Designing a minibinder for a PTS EIIA type-2 domain

The target was a PTS EIIA type-2 domain-containing protein from Bacillota, possibly a single domain of a longer protein. The site spanned helices and the loops beside them.

Target sequence: MNDTLICDELCELDLDVRSTDEFFEVMSKKAKDLGYVTEQFLSAIKKREQDYPTALPVKPYPVAIPHSDPINIVKQFIAPVRLKNAISWCEMANNDSILSVQIVFLLGFKREEGHVEILQLLLQNFQNEDTMESLLKAATKEEFLEIVKQMEGL

Starting binder, 76 residues: DIKEELKELVKEFKEYVEKKFGFKDKEFEEVIKKLEKARYAIIFLKVFLSRVKSGEEPKISQKDLEKWAEYFLEFQ

In silico complex, binder last:
Amino acid sequence: MNDTLICDELCELDLDVRSTDEFFEVMSKKAKDLGYVTEQFLSAIKKREQDYPTALPVKPYPVAIPHSDPINIVKQFIAPVRLKNAISWCEMANNDSILSVQIVFLLGFKREEGHVEILQLLLQNFQNEDTMESLLKAATKEEFLEIVKQMEGL
Amino acid sequence: DIKEELKELVKEFKEYVEKKFGFKDKEFEEVIKKLEKARYAIIFLKVFLSRVKSGEEPKISQKDLEKWAEYFLEFQ
Repeated sequence: MNDTLICDELCELDLDVRSTDEFFEVMSKKAKDLGYVTEQFLSAIKKREQDYPTALPVKPYPVAIPHSDPINIVKQFIAPVRLKNAISWCEMANNDSILSVQIVFLLGFKREEGHVEILQLLLQNFQNEDTMESLLKAATKEEFLEIVKQMEGL
Repeated sequence: DIKEELKELVKEFKEYVEKKFGFKDKEFEEVIKKLEKARYAIIFLKVFLSRVKSGEEPKISQKDLEKWAEYFLEFQ
């Protein structure tokens, strides 16, 4: 069977960043150093997020799903991140709207096939209030990862 | 089937925004045609319509929709 896309080594608990630019700088360096992305990933993901923001106004709180062009992905991944403090993130398809985001799923899909289905499964789990509250309350990275890995259909 | 689910969501979305915001022009009809072909749009549509079902009144500009419909179609 295929390996899980949830990437333990790219998971961050309480990542201390103050902006989306800083988030991308930190995560791109980590993903590059670990062999998941190309050198060009940082500039590409910043540009894509600027042009097409990815925050979703899901309940009980907003979540962001930043992603890059497949050409910049070496190994596929889903990087679950909880930020130390919520930061401002522009809403998908409503660029005048700014959401306060603390939970981020950084997505590295190498191929287009199957991505929409995975994203739908993520969205379905985002609507589970108990699951999402547990993500915010997790005390350790291991607990946070376990919650993400138990999301239905993933 | 994502294609069938997308068509249903686009129909529901179109009905809502036509009634709520009065979107009716030729540019809006082109947006709808693009959304019907763009599998990735299902992410946005599900979130938008879920907010409607919960009693919220989400807002969307036709100009943003025109930009994003092209993006959704190209991304897939």

All structures were computer models, and every effect on binding was predicted from them rather than measured.

The site's helices contributed target R48, D51 and much of the stretch from H115 to Q127. Its loops included Y52, P53, L56 to K59, H67 and E91 to N95. The binder faced them mainly with its third and fourth helices and the connecting loop. Every replacement below was in the binder, and each variant was built on, and compared with, the best design so far.

The first variant changed E to D at position 5, R to Y at 39 and F to H at 44. E5 had hydrogen-bonded to target Q120, R39 had touched V116 and formed a salt bridge with E117, and F44 had rested on A93. Predicted affinity fell sharply. The complex could not be modelled reliably, so contacts offered no explanation.

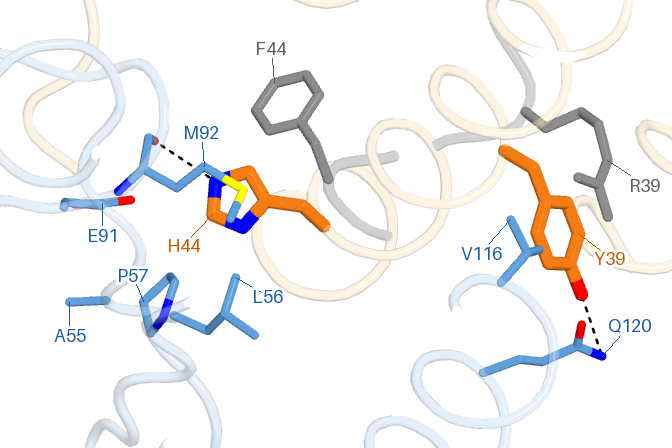
R to Y at 39 and F to H at 44 near target M92 and V116, with old side chains gray, new ones orange and target residues blue. These views use one predicted model apiece and draw its polar contacts as dashes; a bond that most other predictions lack is treated as absent in the text.

The next combined R to M at position 39 with E to I at 56. These residues had formed salt bridges with target E117 and K59, respectively. The variant was a far poorer predicted binder. M39 kept only the contact with V116, and I56 had no lasting partner. Losing both charge pairs probably outweighed the hydrogen bonds gained elsewhere.

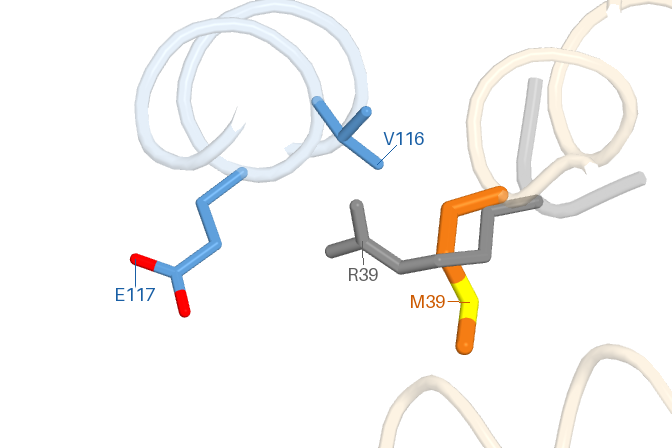
R to M at 39, with target V116 and E117.

Then came S to E at position 54 and W to N at 68. S54 had only grazed target K59, while W68 had covered Y52, P53, M92 and A93 and hydrogen-bonded to N95. Predicted affinity rose, and this became the best design so far. E54 formed a salt bridge with target K59, whereas N68 retained only the A93 contact and the N95 bond. The added charge pair may have more than paid for the lost packing, though neither replacement was tested alone.

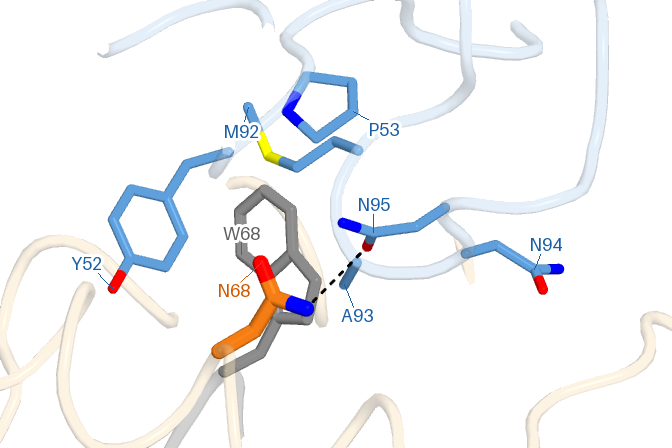
W to N at 68, with target Y52, P53 and M92 to N95.

E to Y at position 56 was paired with Q to T at 76. E56 had shared target K59 with E54, and Q76 had no regular partner. The variant was predicted to bind more weakly. Y56 only brushed target K59, as T76 did R111, so the missing salt bridge seemed the likelier cause.

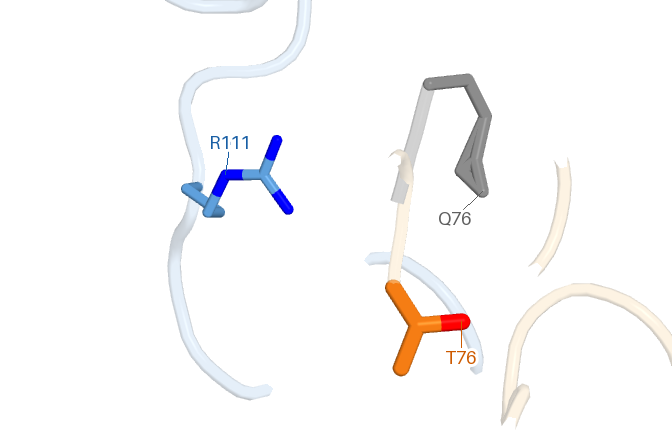
Q to T at 76 near target R111, with the old binder overlaid on the new pose.

Another variant changed I to Q at position 43, Y to I at 71 and Q to D at 76. I43 had nestled against target L56, L119 and Q120. Y71 had touched R48 and Y52 and hydrogen-bonded to H67, while Q76 had been free. Predicted affinity dropped steeply, and no dependable pose emerged. An amide may have suited the leucines poorly, and isoleucine could not supply tyrosine's hydrogen bond.

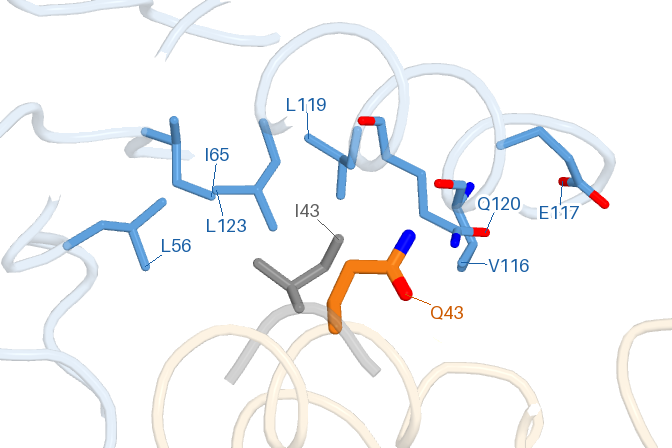
I to Q at 43 near target L56, L119 and Q120, overlaid on the earlier design's pose.

In the fourth helix, K to Y at position 67 accompanied F to K at 72. K67 had touched target D51 and Y52 and bonded to the D51 backbone, and F72 had lain against M92 and A93. The result was a poorer predicted binder. Y67 preserved the lysine's contacts, but K72 made no stable ones, suggesting that a charged side chain could not replace a ring on this nonpolar patch.

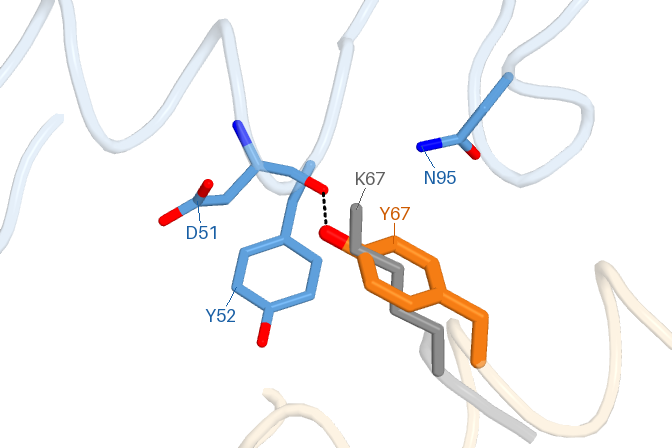
K to Y at 67, with target D51, Y52 and N95.

V to F at position 47 came with N to Y at 68. V47 had sat against target P57, V58 and L123, and N68 had touched A93 and bonded to N95. Binding was predicted to be much weaker. F47 traded P57 for L56, while Y68 reached Y52 and bonded to the A93 backbone instead of N95. Binder I42 and I43 both lost Q120, so the bulkier ring at 47 may have pried the third helix away.

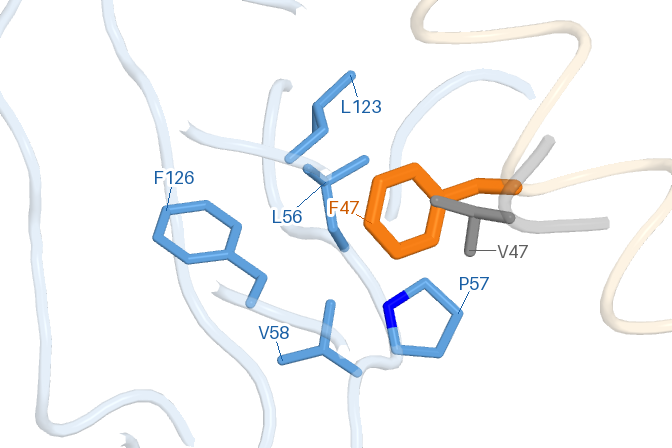
V to F at 47, with target L56, P57, V58 and L123.

In the loop, the replacements were E to L at position 56 and I to L at 60. E56 had paired with target K59, and I60 had contacted A93 and N94. Predicted affinity fell. L56 found no regular partner, and L60 barely reached A93. The salt bridge from binder R51 to target E91 and the N68 bond to N95 also disappeared, suggesting that the surrounding interface had loosened.

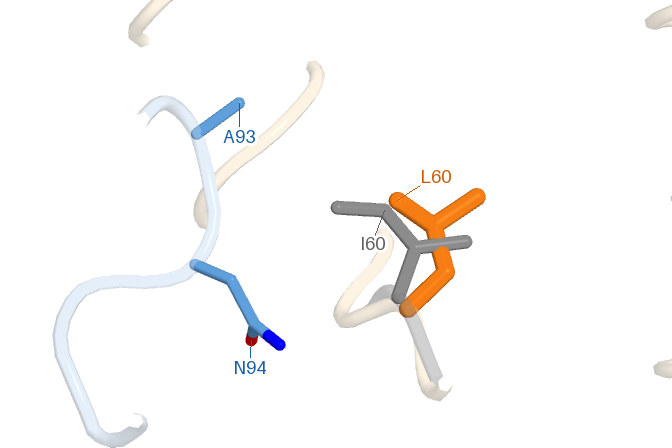
I to L at 60, with target A93 and N94.

Next were E to N at position 5 and F to Y at 72. In the best design so far, E5 only skimmed target Q120, while F72 lay on M92 and A93. This was a much poorer predicted binder. N5 still skimmed Q120, but Y72 scarcely met M92, and binder I60 and N68 lost links to N94 and N95. The added hydroxyl may have been hard to accommodate against nonpolar side chains.

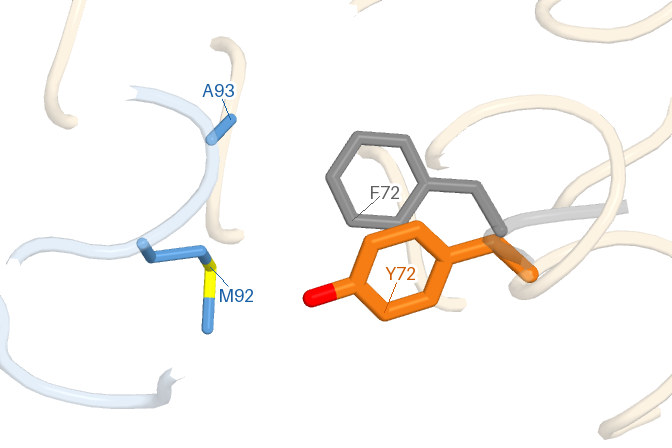
F to Y at 72, with target M92 and A93.

K to Q at position 59 was joined by D to E at 64. Binder K59 had made a backbone hydrogen bond to target N94, and D64 had touched N94 and N95 and bonded to the N95 backbone. Predicted affinity declined. Q59 kept its bond, but E64 only grazed A93 to N95, and binder N68 and F72 lost their links to N95 and M92. The longer acid perhaps fitted this loop less well.

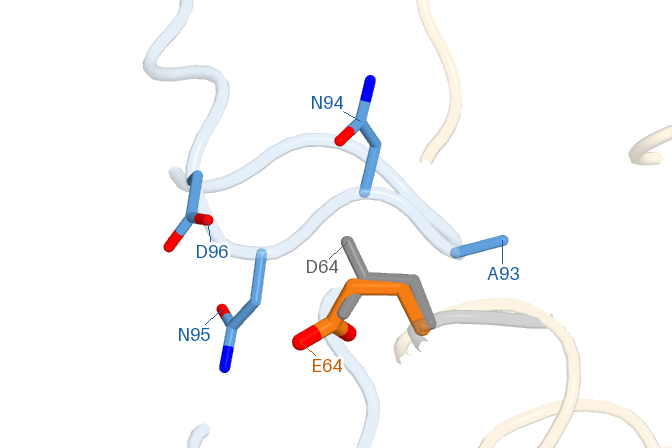
D to E at 64, with target A93 to D96.

A further variant had S to N at position 50 and N to L at 68. S50 had no consistent partner, while N68 had touched target A93 and bonded to N95. It was predicted to bind more weakly. N50 brushed Q127, and L68 settled on M92 and A93 but could not hydrogen-bond through its side chain. Bonds from binder Y40 to H67 and binder K59 to N94 also vanished. Extra packing apparently did not cover these polar losses.

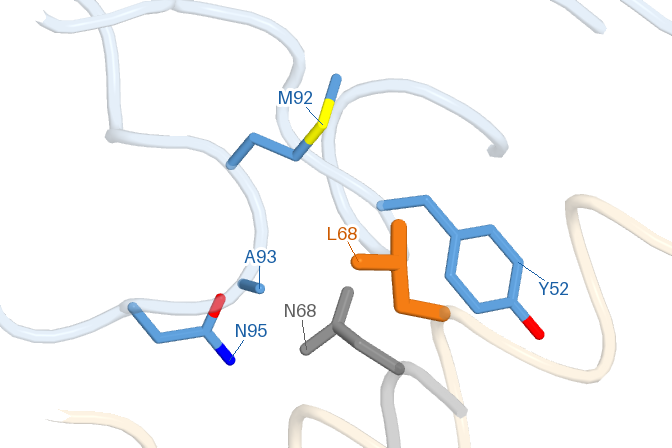
N to L at 68, with target Y52, M92, A93 and N95.

I to R at position 43 was tried with S to V at 50. I43 had lain against target L56, L119 and Q120, and S50 had been free. Predicted affinity fell a long way, and the binder could not be placed with confidence. Forcing a long, charged side chain among the leucines was the most plausible cause.

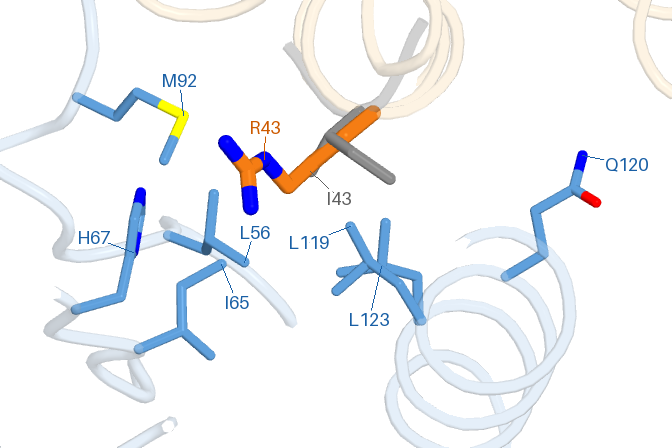
I to R at 43, with target L56, L119, Q120 and L123.

S to N at position 50 was then combined with D to N at 64 and N to W at 68. S50 had been free, D64 had held target N94 and N95, and N68 had touched A93 and bonded to N95. The variant was predicted to bind more tightly and became the best design so far. N50 and N64 made only glancing contacts, but the restored W68 spread across Y52, P53, M92 and A93 and bonded to N95. Tryptophan probably helped by offering both a broad face and a hydrogen-bond donor. If so, the earlier gain with N68 had come from E54, which was still present.

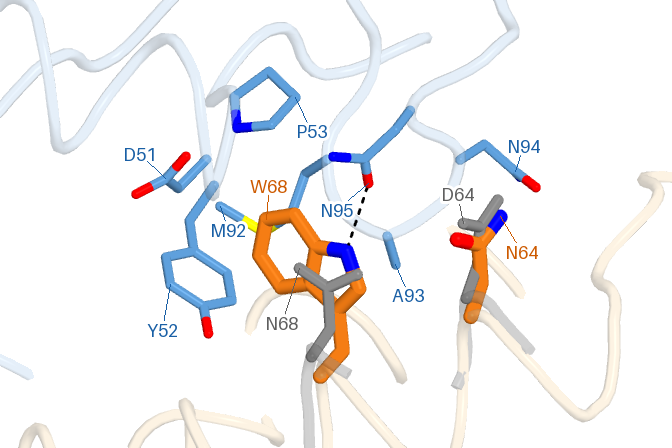
N to W at 68 and D to N at 64, with target Y52, P53 and M92 to N95.

On that design, F to I at position 44 was paired with V to Y at 47. F44 had touched target A93, and V47 had met P57, V58 and L123. The variant was a far poorer predicted binder, with no trustworthy pose. As with phenylalanine, a ring at 47 may have been too large, although the replacement at 44 could also have contributed.

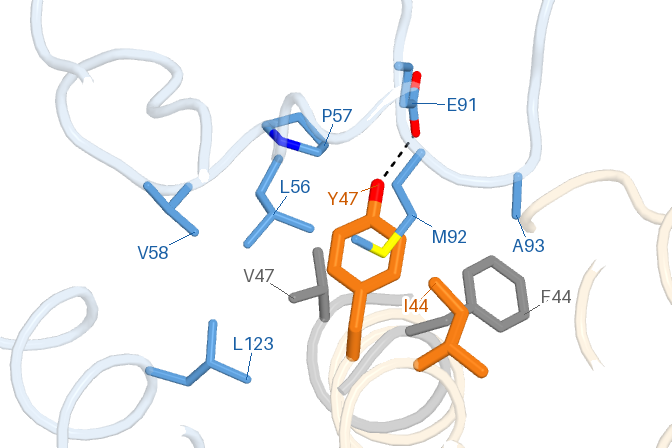
V to Y at 47 and F to I at 44, with target P57, V58, A93 and L123.

E to Y at position 56 was tried again, with Q to E at 76. E56 had paired with target K59, and Q76 had just brushed E112. Predicted affinity fell sharply. Y56 hydrogen-bonded to N94, E76 had no steady partner, and binder R39, V47 and I60 lost links to E117, V58 and A93. The new bond seemed a poor substitute for the salt bridge.

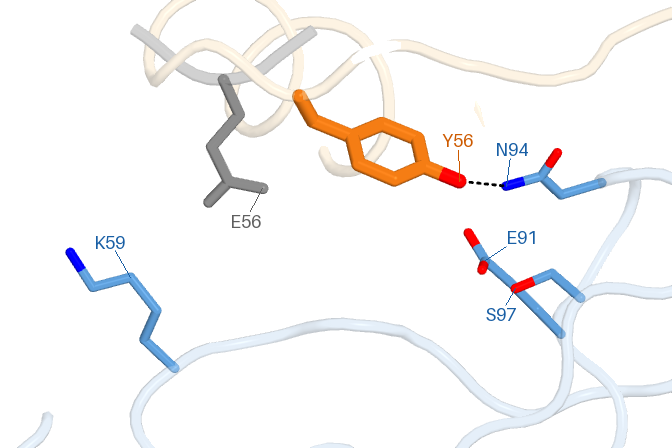
E to Y at 56, with target K59, E91 and N94.

F to W at position 72 came with F to Q at 75. F72 had been touching target M92, and F75 had leaned on R48 and H67. Predicted affinity rose, making this the best design so far. W72 covered both M92 and A93, and Q75 hydrogen-bonded to H67, although binder E5 lost a bond to Q120. A wider ring on the nonpolar patch and an amide beside the histidine could each have helped.

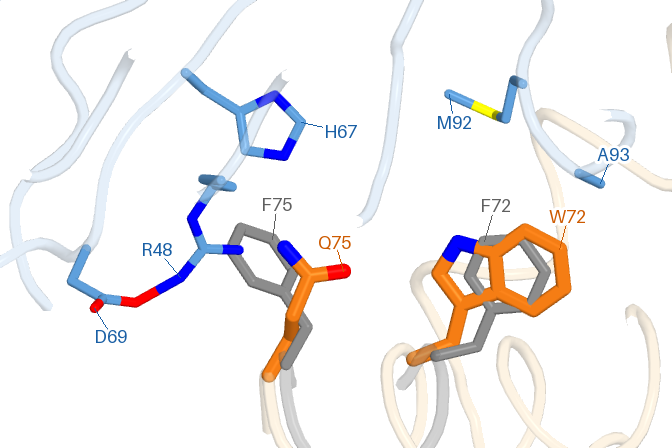
F to Q at 75 and F to W at 72, with target R48, H67, M92 and A93.

V to M at position 47 was combined with R to D at 51. V47 had contacted target P57, V58 and L123, while R51 had touched P57 and formed a salt bridge with E91. The variant was predicted to bind far more weakly, and its pose was uncertain. Aspartate could have repelled E91, and methionine may have crowded the space that valine filled.

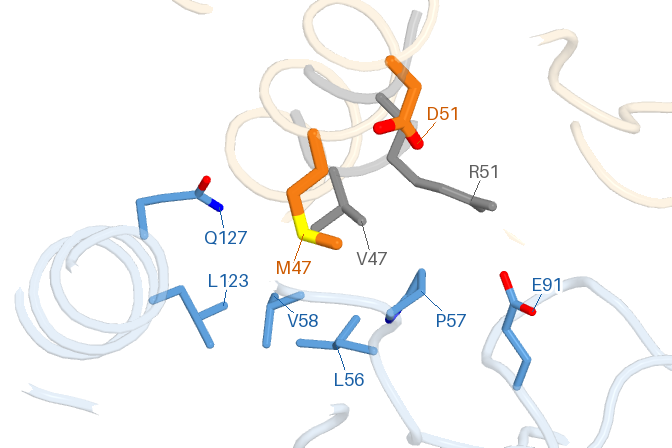
V to M at 47 and R to D at 51, with target P57, V58, E91 and L123.

The best design overall was therefore the one that introduced W72 and Q75. It also carried N50, E54 and N64, with the original W68 restored. It had a confidently modelled interface and was a far better predicted binder than the start.

Final sequence: DIKEELKELVKEFKEYVEKKFGFKDKEFEEVIKKLEKARYAIIFLKVFLNRVKEGEEPKISQKNLEKWAEYWLEQQ

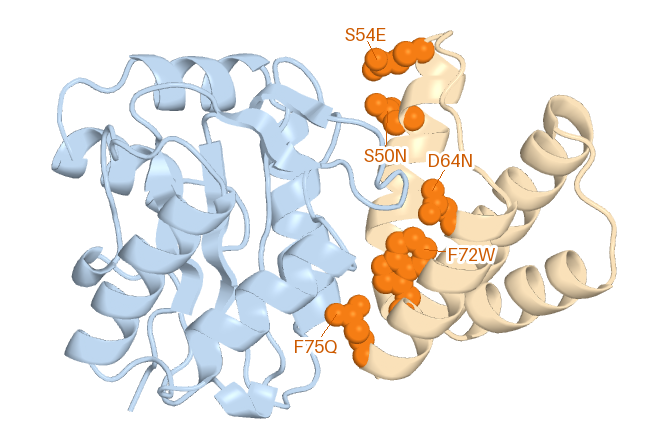
The final complex, with the target pale blue, the binder pale orange and side chains that differ from the start as orange spheres.

Because replacements always came in groups, the lessons for individual positions remained inferences. The predictions favored compact nonpolar side chains on the third helix, with I43 against target L56, L119 and L123, and V47 against P57, V58 and L123. On the fourth helix they favored broad rings, with W68 and W72 over target M92 and A93 and W68 also bonding to N95. F44 and I60 added packing on A93. Around this core they favored matched polar groups: binder E54 and E56 for target K59, R51 for target E91, and Y71 and Q75 for target H67.

The changes to avoid, on these predictions, were polar or charged residues at 43, larger ones at 47, an acid at 51, loss of the acid at 56, and lysine or tyrosine at 72. At 68, side chains that kept the hydrogen bond to target N95 were favored over leucine or tyrosine.